# Fitting a minibinder to a probable chorismate pyruvate-lyase

A protein surface that mixes oily and charged side chains is awkward to cover, because a binder has to shield the former from water without burying the latter unpaired. The site studied here, on a probable chorismate pyruvate-lyase from Alteromonadaceae, posed that problem for an 88-residue minibinder. All structures and effects on binding below were predicted by computer, and none was measured at the bench.

Target sequence: MLDTSSLTERLQAHCRQFSVQVIGQARCALSVEETQKLGGIKEAVVREVILLGDGVPWVYARSVLPISMCEGAGAAFDGLGSQPLGKILFNDARFVRAPFELGRVTAPSELHTNWVNDAHMPLWGRRSVFHFEQQRLMVAEIFLPASPAYKHVVQGIHESI

Starting binder: SSKAAREREIRRRMFLAMLEGNDELAAKLRRENGIEEEPEIAWIPAEIVQAFFSPEMFEGLLLMLSIFQTEASSRRFLELARRYLAKQ

Folding the sequences together gives this model.
């Protein structure tokens, strides 16, 4: 079907030790934009994690999950704990990923305050909605400055200009 | 409307400037055209991104942005963006 290797698998291939730091997971009211993306739901389980390569923060991820998928018998994300969400999404063909949106984070932002030493470095990210039966969930991933995705930035930008 | 079409074109030019790392140009375009830069994360809709890239190329470019590999992948991404600009 579609070749959609999980970000988790790609990060694991780039480091000796991959880990997940759960920042929070709780029911939250959704923003208007998130509500619109998810078909009108106004509340969901919001899970925030940092993905680390060799102990270094590489990705901030915000997942917006329907409550019914996190709670109750047979819930797809029951007992998720510190497991990377991508493995669940990748191993179950009922999840169908919509095309990615590309995200840009400019300073100042909360992400810059919390995770970025160079307050002027813009960050890139991706976001997609996944469809699971008649439900939708959303995963946004923002690549932090130490991420391999930015290793070219200083050299590549100078060569490109 | 013509206002909406003009705003889409300016946002397209801002997007291309950001891909090239020219944040000053992107900010100039935003300011000169009265475009608000809120919220904290500017999400470029998939249909706009797909207008620049085929699905296969876009998937490869996103993987290269998130990739774990090399400076060469980053140069390839910038080269594809430049070729796309040249077609316009």
């Amino acid at each position: 079907m579609l070749d959609t290797s999980s970000l988790t698998e790609r990060l694991q291939a780039h480091c000796r030790q991959f880990s997940v730091q759960v920042i929070g997971q709780a029911r939250c009211a959704l923003s208007v934009e998130e509500t619109q993306k998810l078909g009108g739901i106004k509340e969901a389980v919001v899970r925030e994690v940092i993905l680390l390569g060799d102990g270094v923060p590489w990705v901030y991820a915000r997942s917006v999950l329907p409550i019914s998928m996190c709670e109750g018998a047979g819930a797809a994300f029951d007992g998720l704990g510190s497991q990377p969400l991508g493995k669940i999404l990748f191993n179950d063909a009922r999840f169908v990923r919509a095309p990615f949106e590309l995200g840009r984070v400019t300073a100042p932002s909360e992400l810059h305050t919390n995770w970025v030493n160079d307050a002027h470095m813009p960050l890139w990210g991706r976001r997609s909605v996944f469809h699971f039966e008649q439900q939708r969930l959303m995963v946004a991933e923002i690549f932090l400055p130490a991420s391999p995705a930015y290793k070219h930035v200083v050299q590549g930008i100078h060569e490109s200009i | 409307s013509s206002k909406a079409a003009r705003e889409r074109e300016i946002r397209r030019r801002m997007f291309l400037a950001m891909l090239e790392g020219n944040d000053e140009l992107a900010a100039k375009l935003r300011r000169e055209n009265g475009i608000e830069e809120e919220p904290e994360i500017a999400w470029i809709p998939a249909e706009i991104v797909q207008a620049f890239f085929s699905p296969e190329m876009f998937e490869g470019l996103l993987l290269m942005l998130s990739i774990f590999q090399t400076e060469a992948s980053s140069r390839r991404f910038l080269e594809l963006a430049r070729r796309y600009l040249a077609k316009q």

Each round edited the running best, and the edits were kept only if the variant came out ahead.

## The binder's strand and surrounding segments

Round 1 paired I44V in the strand with I67K in a loop, and was predicted to be neutral. Neither this variant nor the starting design could be placed reliably on the target, so there were no contacts to compare.

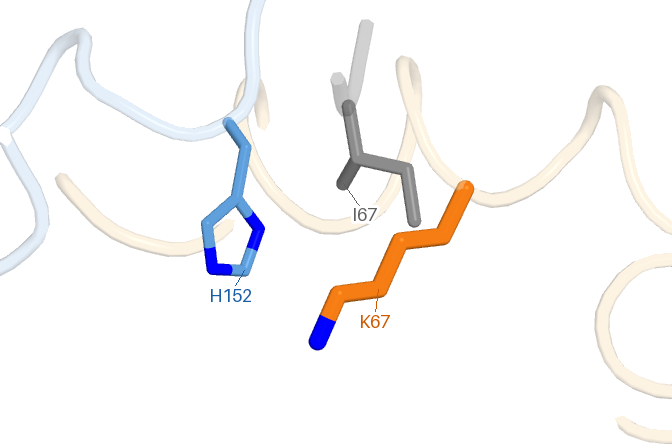
I67K near target His152, with the old binder laid onto the new pose, the old side chain gray, the new one orange and target residues blue. Here and below, any dashes link polar atoms that lie close in one sampled model; some don't hold up in repeat predictions, and the text doesn't count them.

In round 2, D23E, E37M, L63R and R82Y came out behind in the prediction. The set rearranged charged and nonpolar groups across three helices and a loop, but with no dependable binding mode the cause remained unknown.

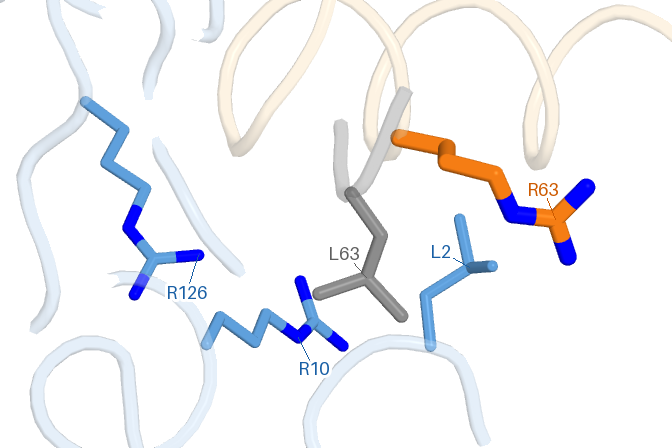
L63R with target Leu2, Arg10 and Arg126.

Round 3 tried W43F, Q50R and Q69S, and predicted affinity was lower. The strand's aromatic side chain shrank and helix 2 gained a charge. Placement was still too uncertain to say whether either mattered.

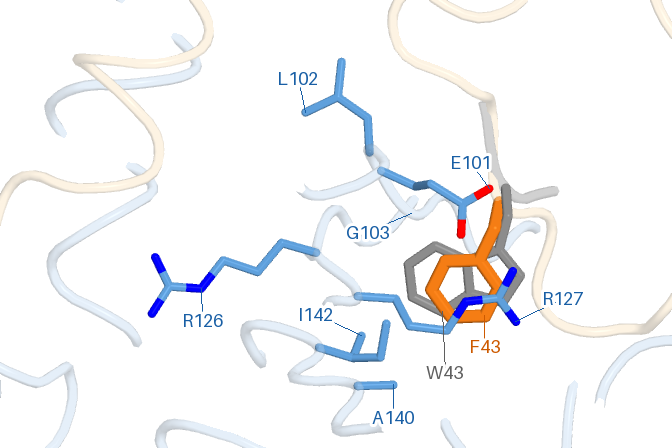
W43F among target residues including Leu102, Gly103, Arg127 and Ile142.

L19H, D23F, E40D and A46Q, in round 4, were predicted to be deleterious. Again no trustworthy contacts explained the result, and the starting design remained the running best.

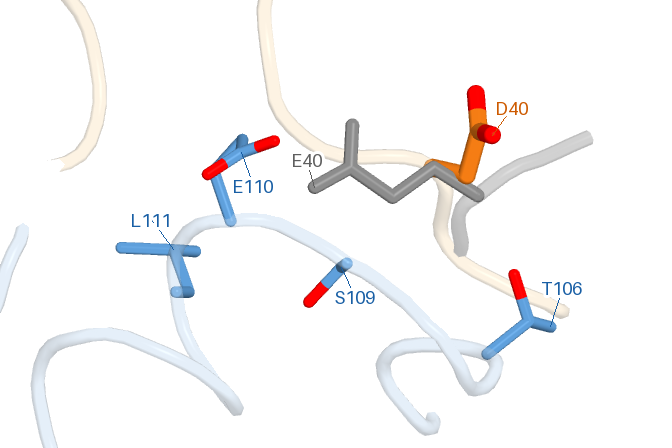
E40D with target Thr106, Ser109, Glu110 and Leu111.

Round 5 introduced E38K, A42T and A46F, which came out ahead in the prediction and were kept. A defined binding mode appeared. Binder Thr42 made a main-chain hydrogen bond with target Arg104, binder Phe46 rested against target Phe100, and binder Lys38 grazed target Thr106. Threonine's branched side chain favors extended backbones, so it may have helped the two strands pair, although no edit was tested alone.

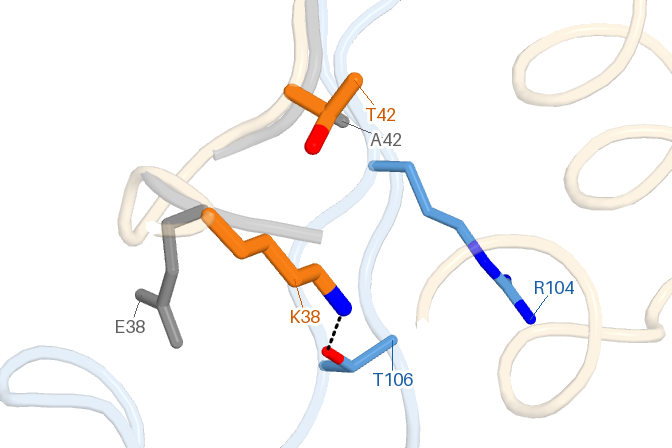
A42T and E38K with target Arg104 and Thr106.

## Around the target's Arg10, Arg104 and Trp124

The edits of round 6, M18I and F68E, were expected to enhance affinity and were carried forward. Binder Met18 had only brushed target Arg104 and Trp124, whereas Ile18 settled against both. Binder Phe68 had lain against target Arg10. Its replacement, Glu68, formed a salt bridge with that arginine, a hydrogen bond to target Ser5 and a main-chain bond with target Asp3.

The binder also moved, so that its Leu63 met target Pro148 and its Met64 left target Val153 for Phe143. Both closer packing and charge pairing plausibly contributed.

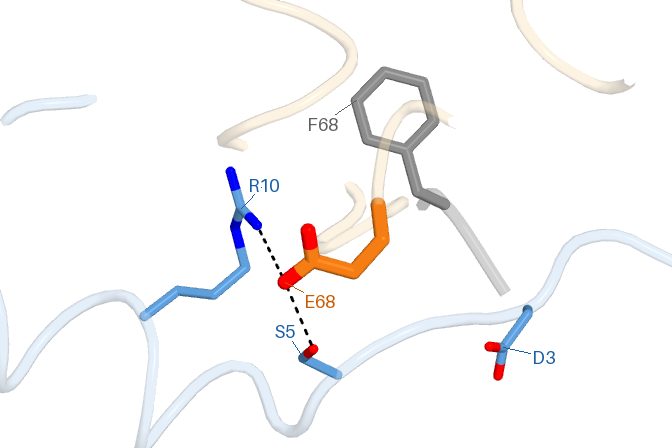
F68E with target Asp3, Ser5 and Arg10, the old binder laid onto the new pose.

Round 7 combined D23Q, I44V, M57F and M64E, and predicted affinity was far lower. The defined binding mode vanished. In the running best, Asp23 had formed a salt bridge with target Arg104, and Ile44 had paired its backbone with target Leu102. Binder Met57 and Met64 had both touched target Trp124, with Met64 also reaching Phe143. Neutralizing a salt-bridge partner while putting a carboxylate against aromatic rings offered a likely explanation, though the four effects could not be separated.

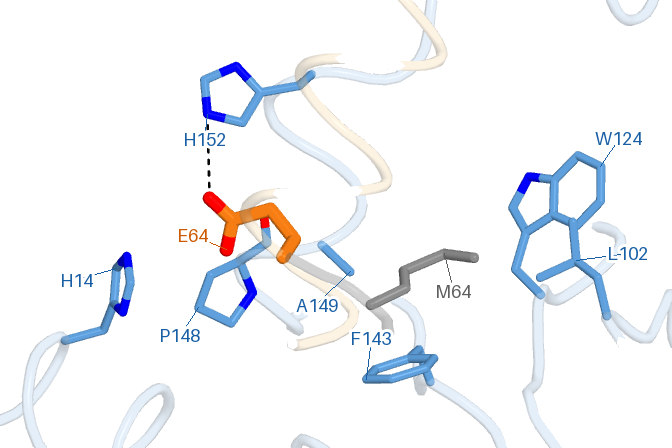
M64E among target residues including Leu102, Trp124, Phe143 and Ala149.

## Helix 4 and the paired strands

F77E stood alone in round 8 and was predicted to be beneficial, so it joined the running best. Binder Phe77 had leaned on target Leu2, but Glu77 held no lasting contact, and as the binder shifted its Leu63 left target Pro148. Lost contacts did not explain a gain. Perhaps a water-loving side chain here allowed a better overall orientation.

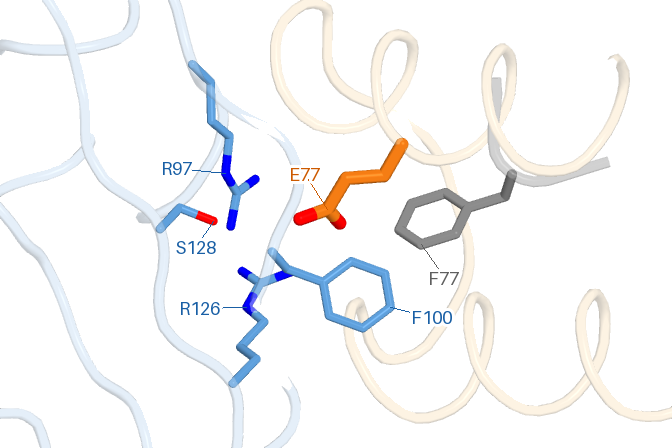
F77E with target Arg97, Phe100, Arg126 and Ser128, the old binder laid onto the new pose.

With D23W and I44K, round 9 came out far behind in the prediction, and the complex again lost its definition. Tryptophan could not replace binder Asp23's salt bridge to target Arg104. Lysine could in principle keep Ile44's backbone bond to target Leu102, but it is charged and less inclined to form a strand. Either edit might have loosened the hold on the target's strand.

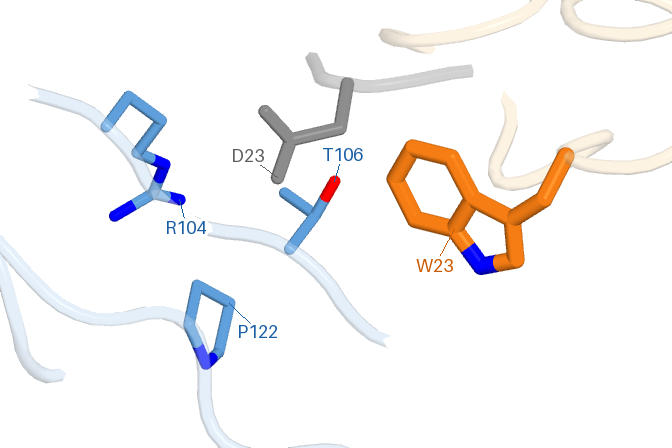
D23W with target Arg104, Thr106 and Pro122, the variant laid onto the earlier design's pose.

Round 10 made R76E and E77V, a pair expected to reduce affinity. Neither position touched the target consistently before or after, although the binder moved. The contacts gave no explanation, and Arg76 and Glu77 stayed.

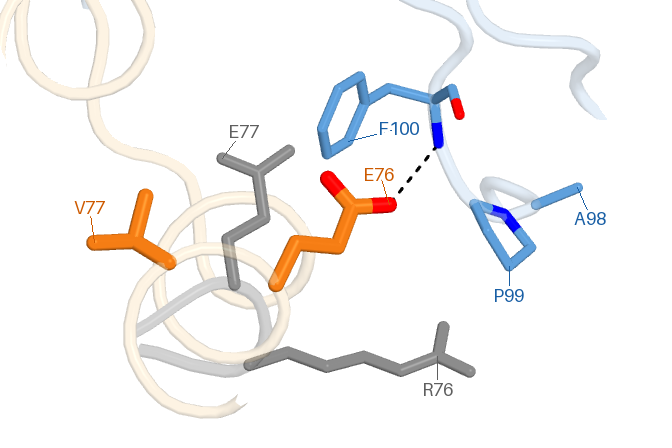
R76E and E77V with target Ala98, Pro99 and Phe100, the old binder laid onto the new pose.

In round 11, T42P and F53I were predicted to be deleterious. Proline has no amide hydrogen and fits poorly in strands, and Pro42 lost the main-chain bond that Thr42 had made with target Arg104. The binder's Ile18 also left Arg104, and its Glu40 let go of target Ser109 and Glu110. Binder Ile53 reached target Ile161, where Phe53 had held nothing, and binder Trp43 and Phe46 added packing. Those additions apparently did not make up for the disturbed pairing.

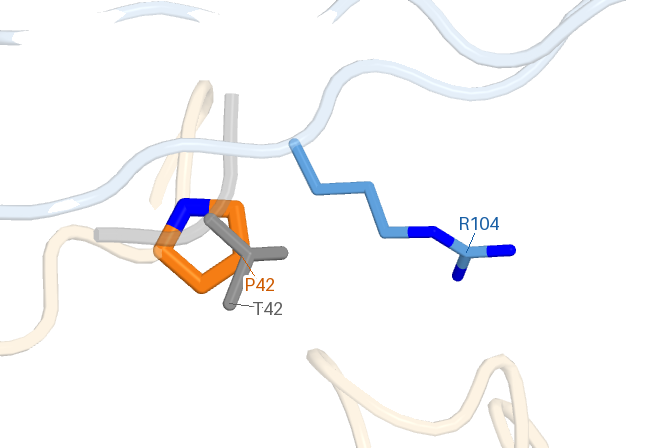
T42P beside target Arg104.

## Helix 3 and the segment beyond it

Round 12 brought L61Q and E71D, leaving predicted affinity about level, and neither was kept. Binder Leu61 had skimmed target Phe100 and Leu102, while Gln61 skimmed His152 and Val153 in a shifted pose. Position 71 stayed free of lasting contact. Binder Ile67 took over from Leu65 against target Phe100, which may have been an even trade.

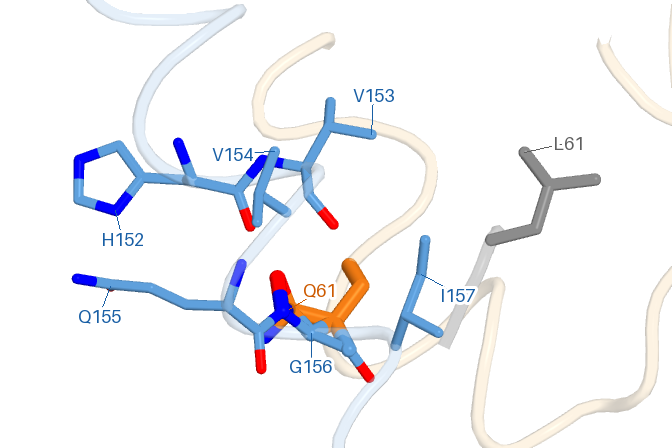
L61Q with target residues His152 to Ile157, the old binder laid onto the new pose.

For T70S and S74D, in round 13, predicted affinity was higher, and both were retained. Neither position engaged the target steadily in either form, but binder Phe58 gained packing against target Phe100. The benefit may have been indirect, since aspartate near the start of a helix can stabilize it.

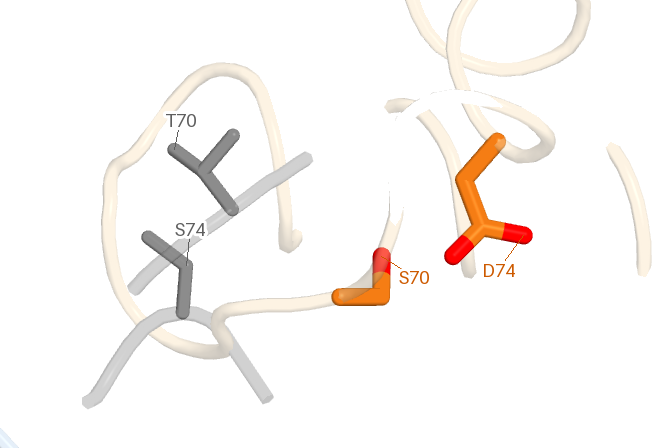
T70S and S74D, with the old binder laid onto the new pose and no target residue near enough to draw.

Round 14 tested M64H, I67E, Q69I and R75S, and the variant fell behind in the prediction. Binder Met64 had nestled against target Trp124, Ala149 and Tyr150, all of which His64 gave up. Binder Ile67 had covered target Leu2, Phe100 and Arg126, whereas Glu67 merely grazed Arg10. Positions 69 and 75 remained unengaged, and backbone bonds from the binder to target Phe100 and Arg126 disappeared. The polar replacements probably suited this largely nonpolar surface poorly.

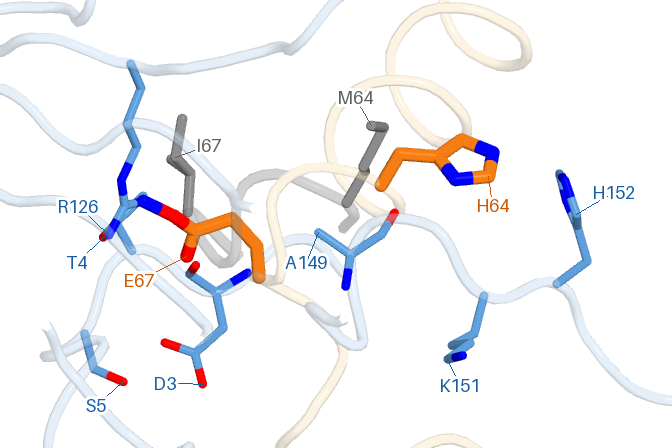
M64H and I67E with target residues including Asp3, Arg126, Ala149 and His152.

F46A and E77F, two reversions made in round 15, were expected to reduce affinity. Binder Ala46 still touched target Pro99 but lost Phe46's packing and main-chain bond with Phe100. Binder Leu65 also lost its packing against target Leu102 and its hydrogen bond to Arg126. Phe77, like Glu77, found no steady partner. Round 8 had already favored glutamate there, so the decline could not be pinned on position 46.

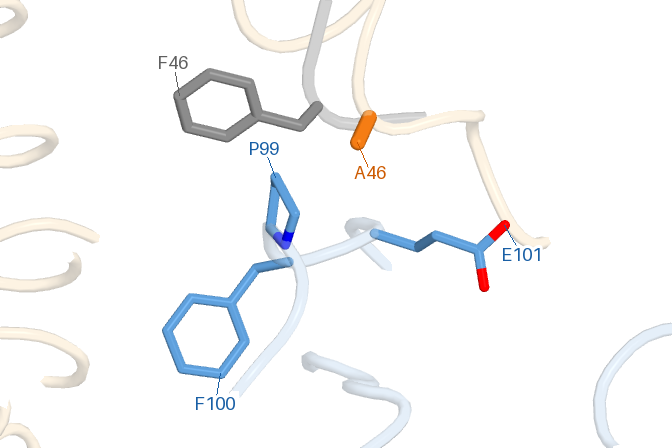
F46A with target Pro99, Phe100 and Glu101.

Round 16 joined L65G, I67R, E68D and R82H, a set predicted to be deleterious. Binder Leu65 had sat among target Phe100, Leu102, Gly125, Arg126 and Phe143, while Gly65 only brushed His14. Arg67 lost the isoleucine's packing, and Asp68 lost what had become a faint contact with target Leu2 and Arg10. His82 gave up Arg82's hydrogen bonds to the target backbone at Pro148, Ala149 and Lys151. These losses probably outweighed new packing by binder Ile44, Val49 and Leu61, and glycine may also have weakened helix 3.

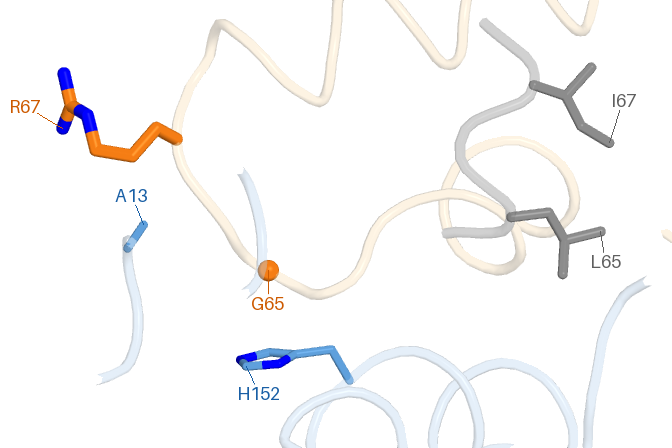
L65G and I67R with target Ala13 and His152, the old binder laid onto the new pose.

## Helix 1 and the target's sheet

Round 17 made L19A, N22F, F46A and Q69A, which came out ahead in the prediction and were kept. Binder Asn22 had lacked a steady partner, but Phe22 lay across target Leu102, Gly103, Arg104 and Trp124. Position 19 made only glancing contacts before and after, and its smaller alanine may have left room for the ring. Binder Ala46 kept the main-chain bond with target Phe100 and now packed against Leu102 instead of Pro99 and Phe100. Binder Ala69 met target Ala13 and His14, where Gln69 had held nothing.

In the shifted pose, the binder's Arg11, Arg12 and Phe15 reached target His152, Val154 and Val153, respectively. Its Ile18 left target Arg104, and its Phe58 and Leu62 left target Phe100. Broader coverage by helix 1 was a plausible source of the gain, but no single edit could be credited.

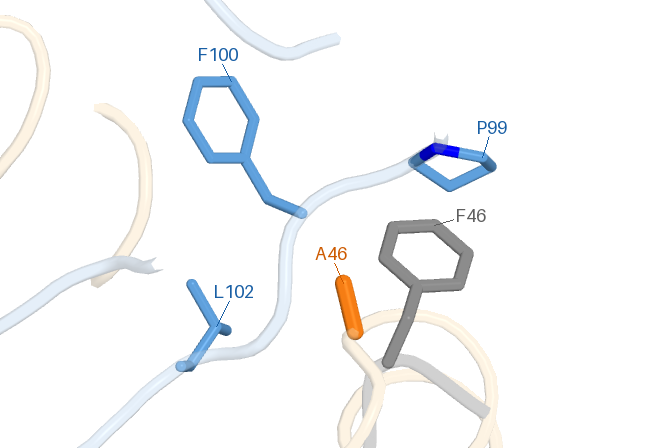
F46A with target Pro99, Phe100 and Leu102.

## The whole interface

The round 17 design was the overall best, combining the edits of rounds 5, 6, 8, 13 and 17, with position 46 back at alanine. It came out far ahead of the start in the prediction, and its interface was modelled with confidence.

Final binder: SSKAAREREIRRRMFLAIAEGFDELAAKLRRENGIEEKPEITWIPAEIVQAFFSPEMFEGLLLMLSIEASEASDRRELELARRYLAKQ

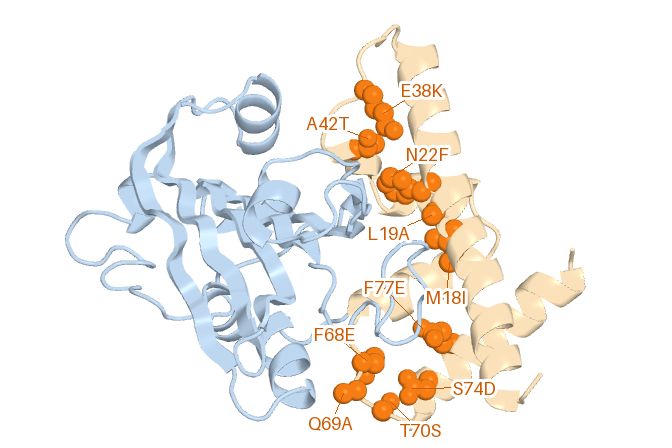
The final complex, with the target pale blue, the binder pale orange and side chains that differ from the start as orange spheres.

The predictions favored a binder that paired its backbone with the target's, through binder Thr42, Ile44 and Ala46 to target Arg104, Leu102 and Phe100. Strand-forming residues suited positions 42 and 44, beside a large aromatic at 43, while position 46 did not require a ring. They also favored nonpolar cover. Binder Ile18, Phe22, Leu61 and Met64 gathered around target Trp124, and binder Leu65 and Ile67 lay against target Phe143.

Acidic side chains were favored at binder positions 23 and 68, opposite target Arg104 and Arg10, and at 74 and 77, which ended beside target His152. Only Glu77 was tested alone, so the other preferences remained inferences. With that caution, the predictions favored avoiding proline at 42, lysine at 44, any replacement of Asp23, polar groups at 64 and 67, glycine at 65 and nonpolar side chains at 77.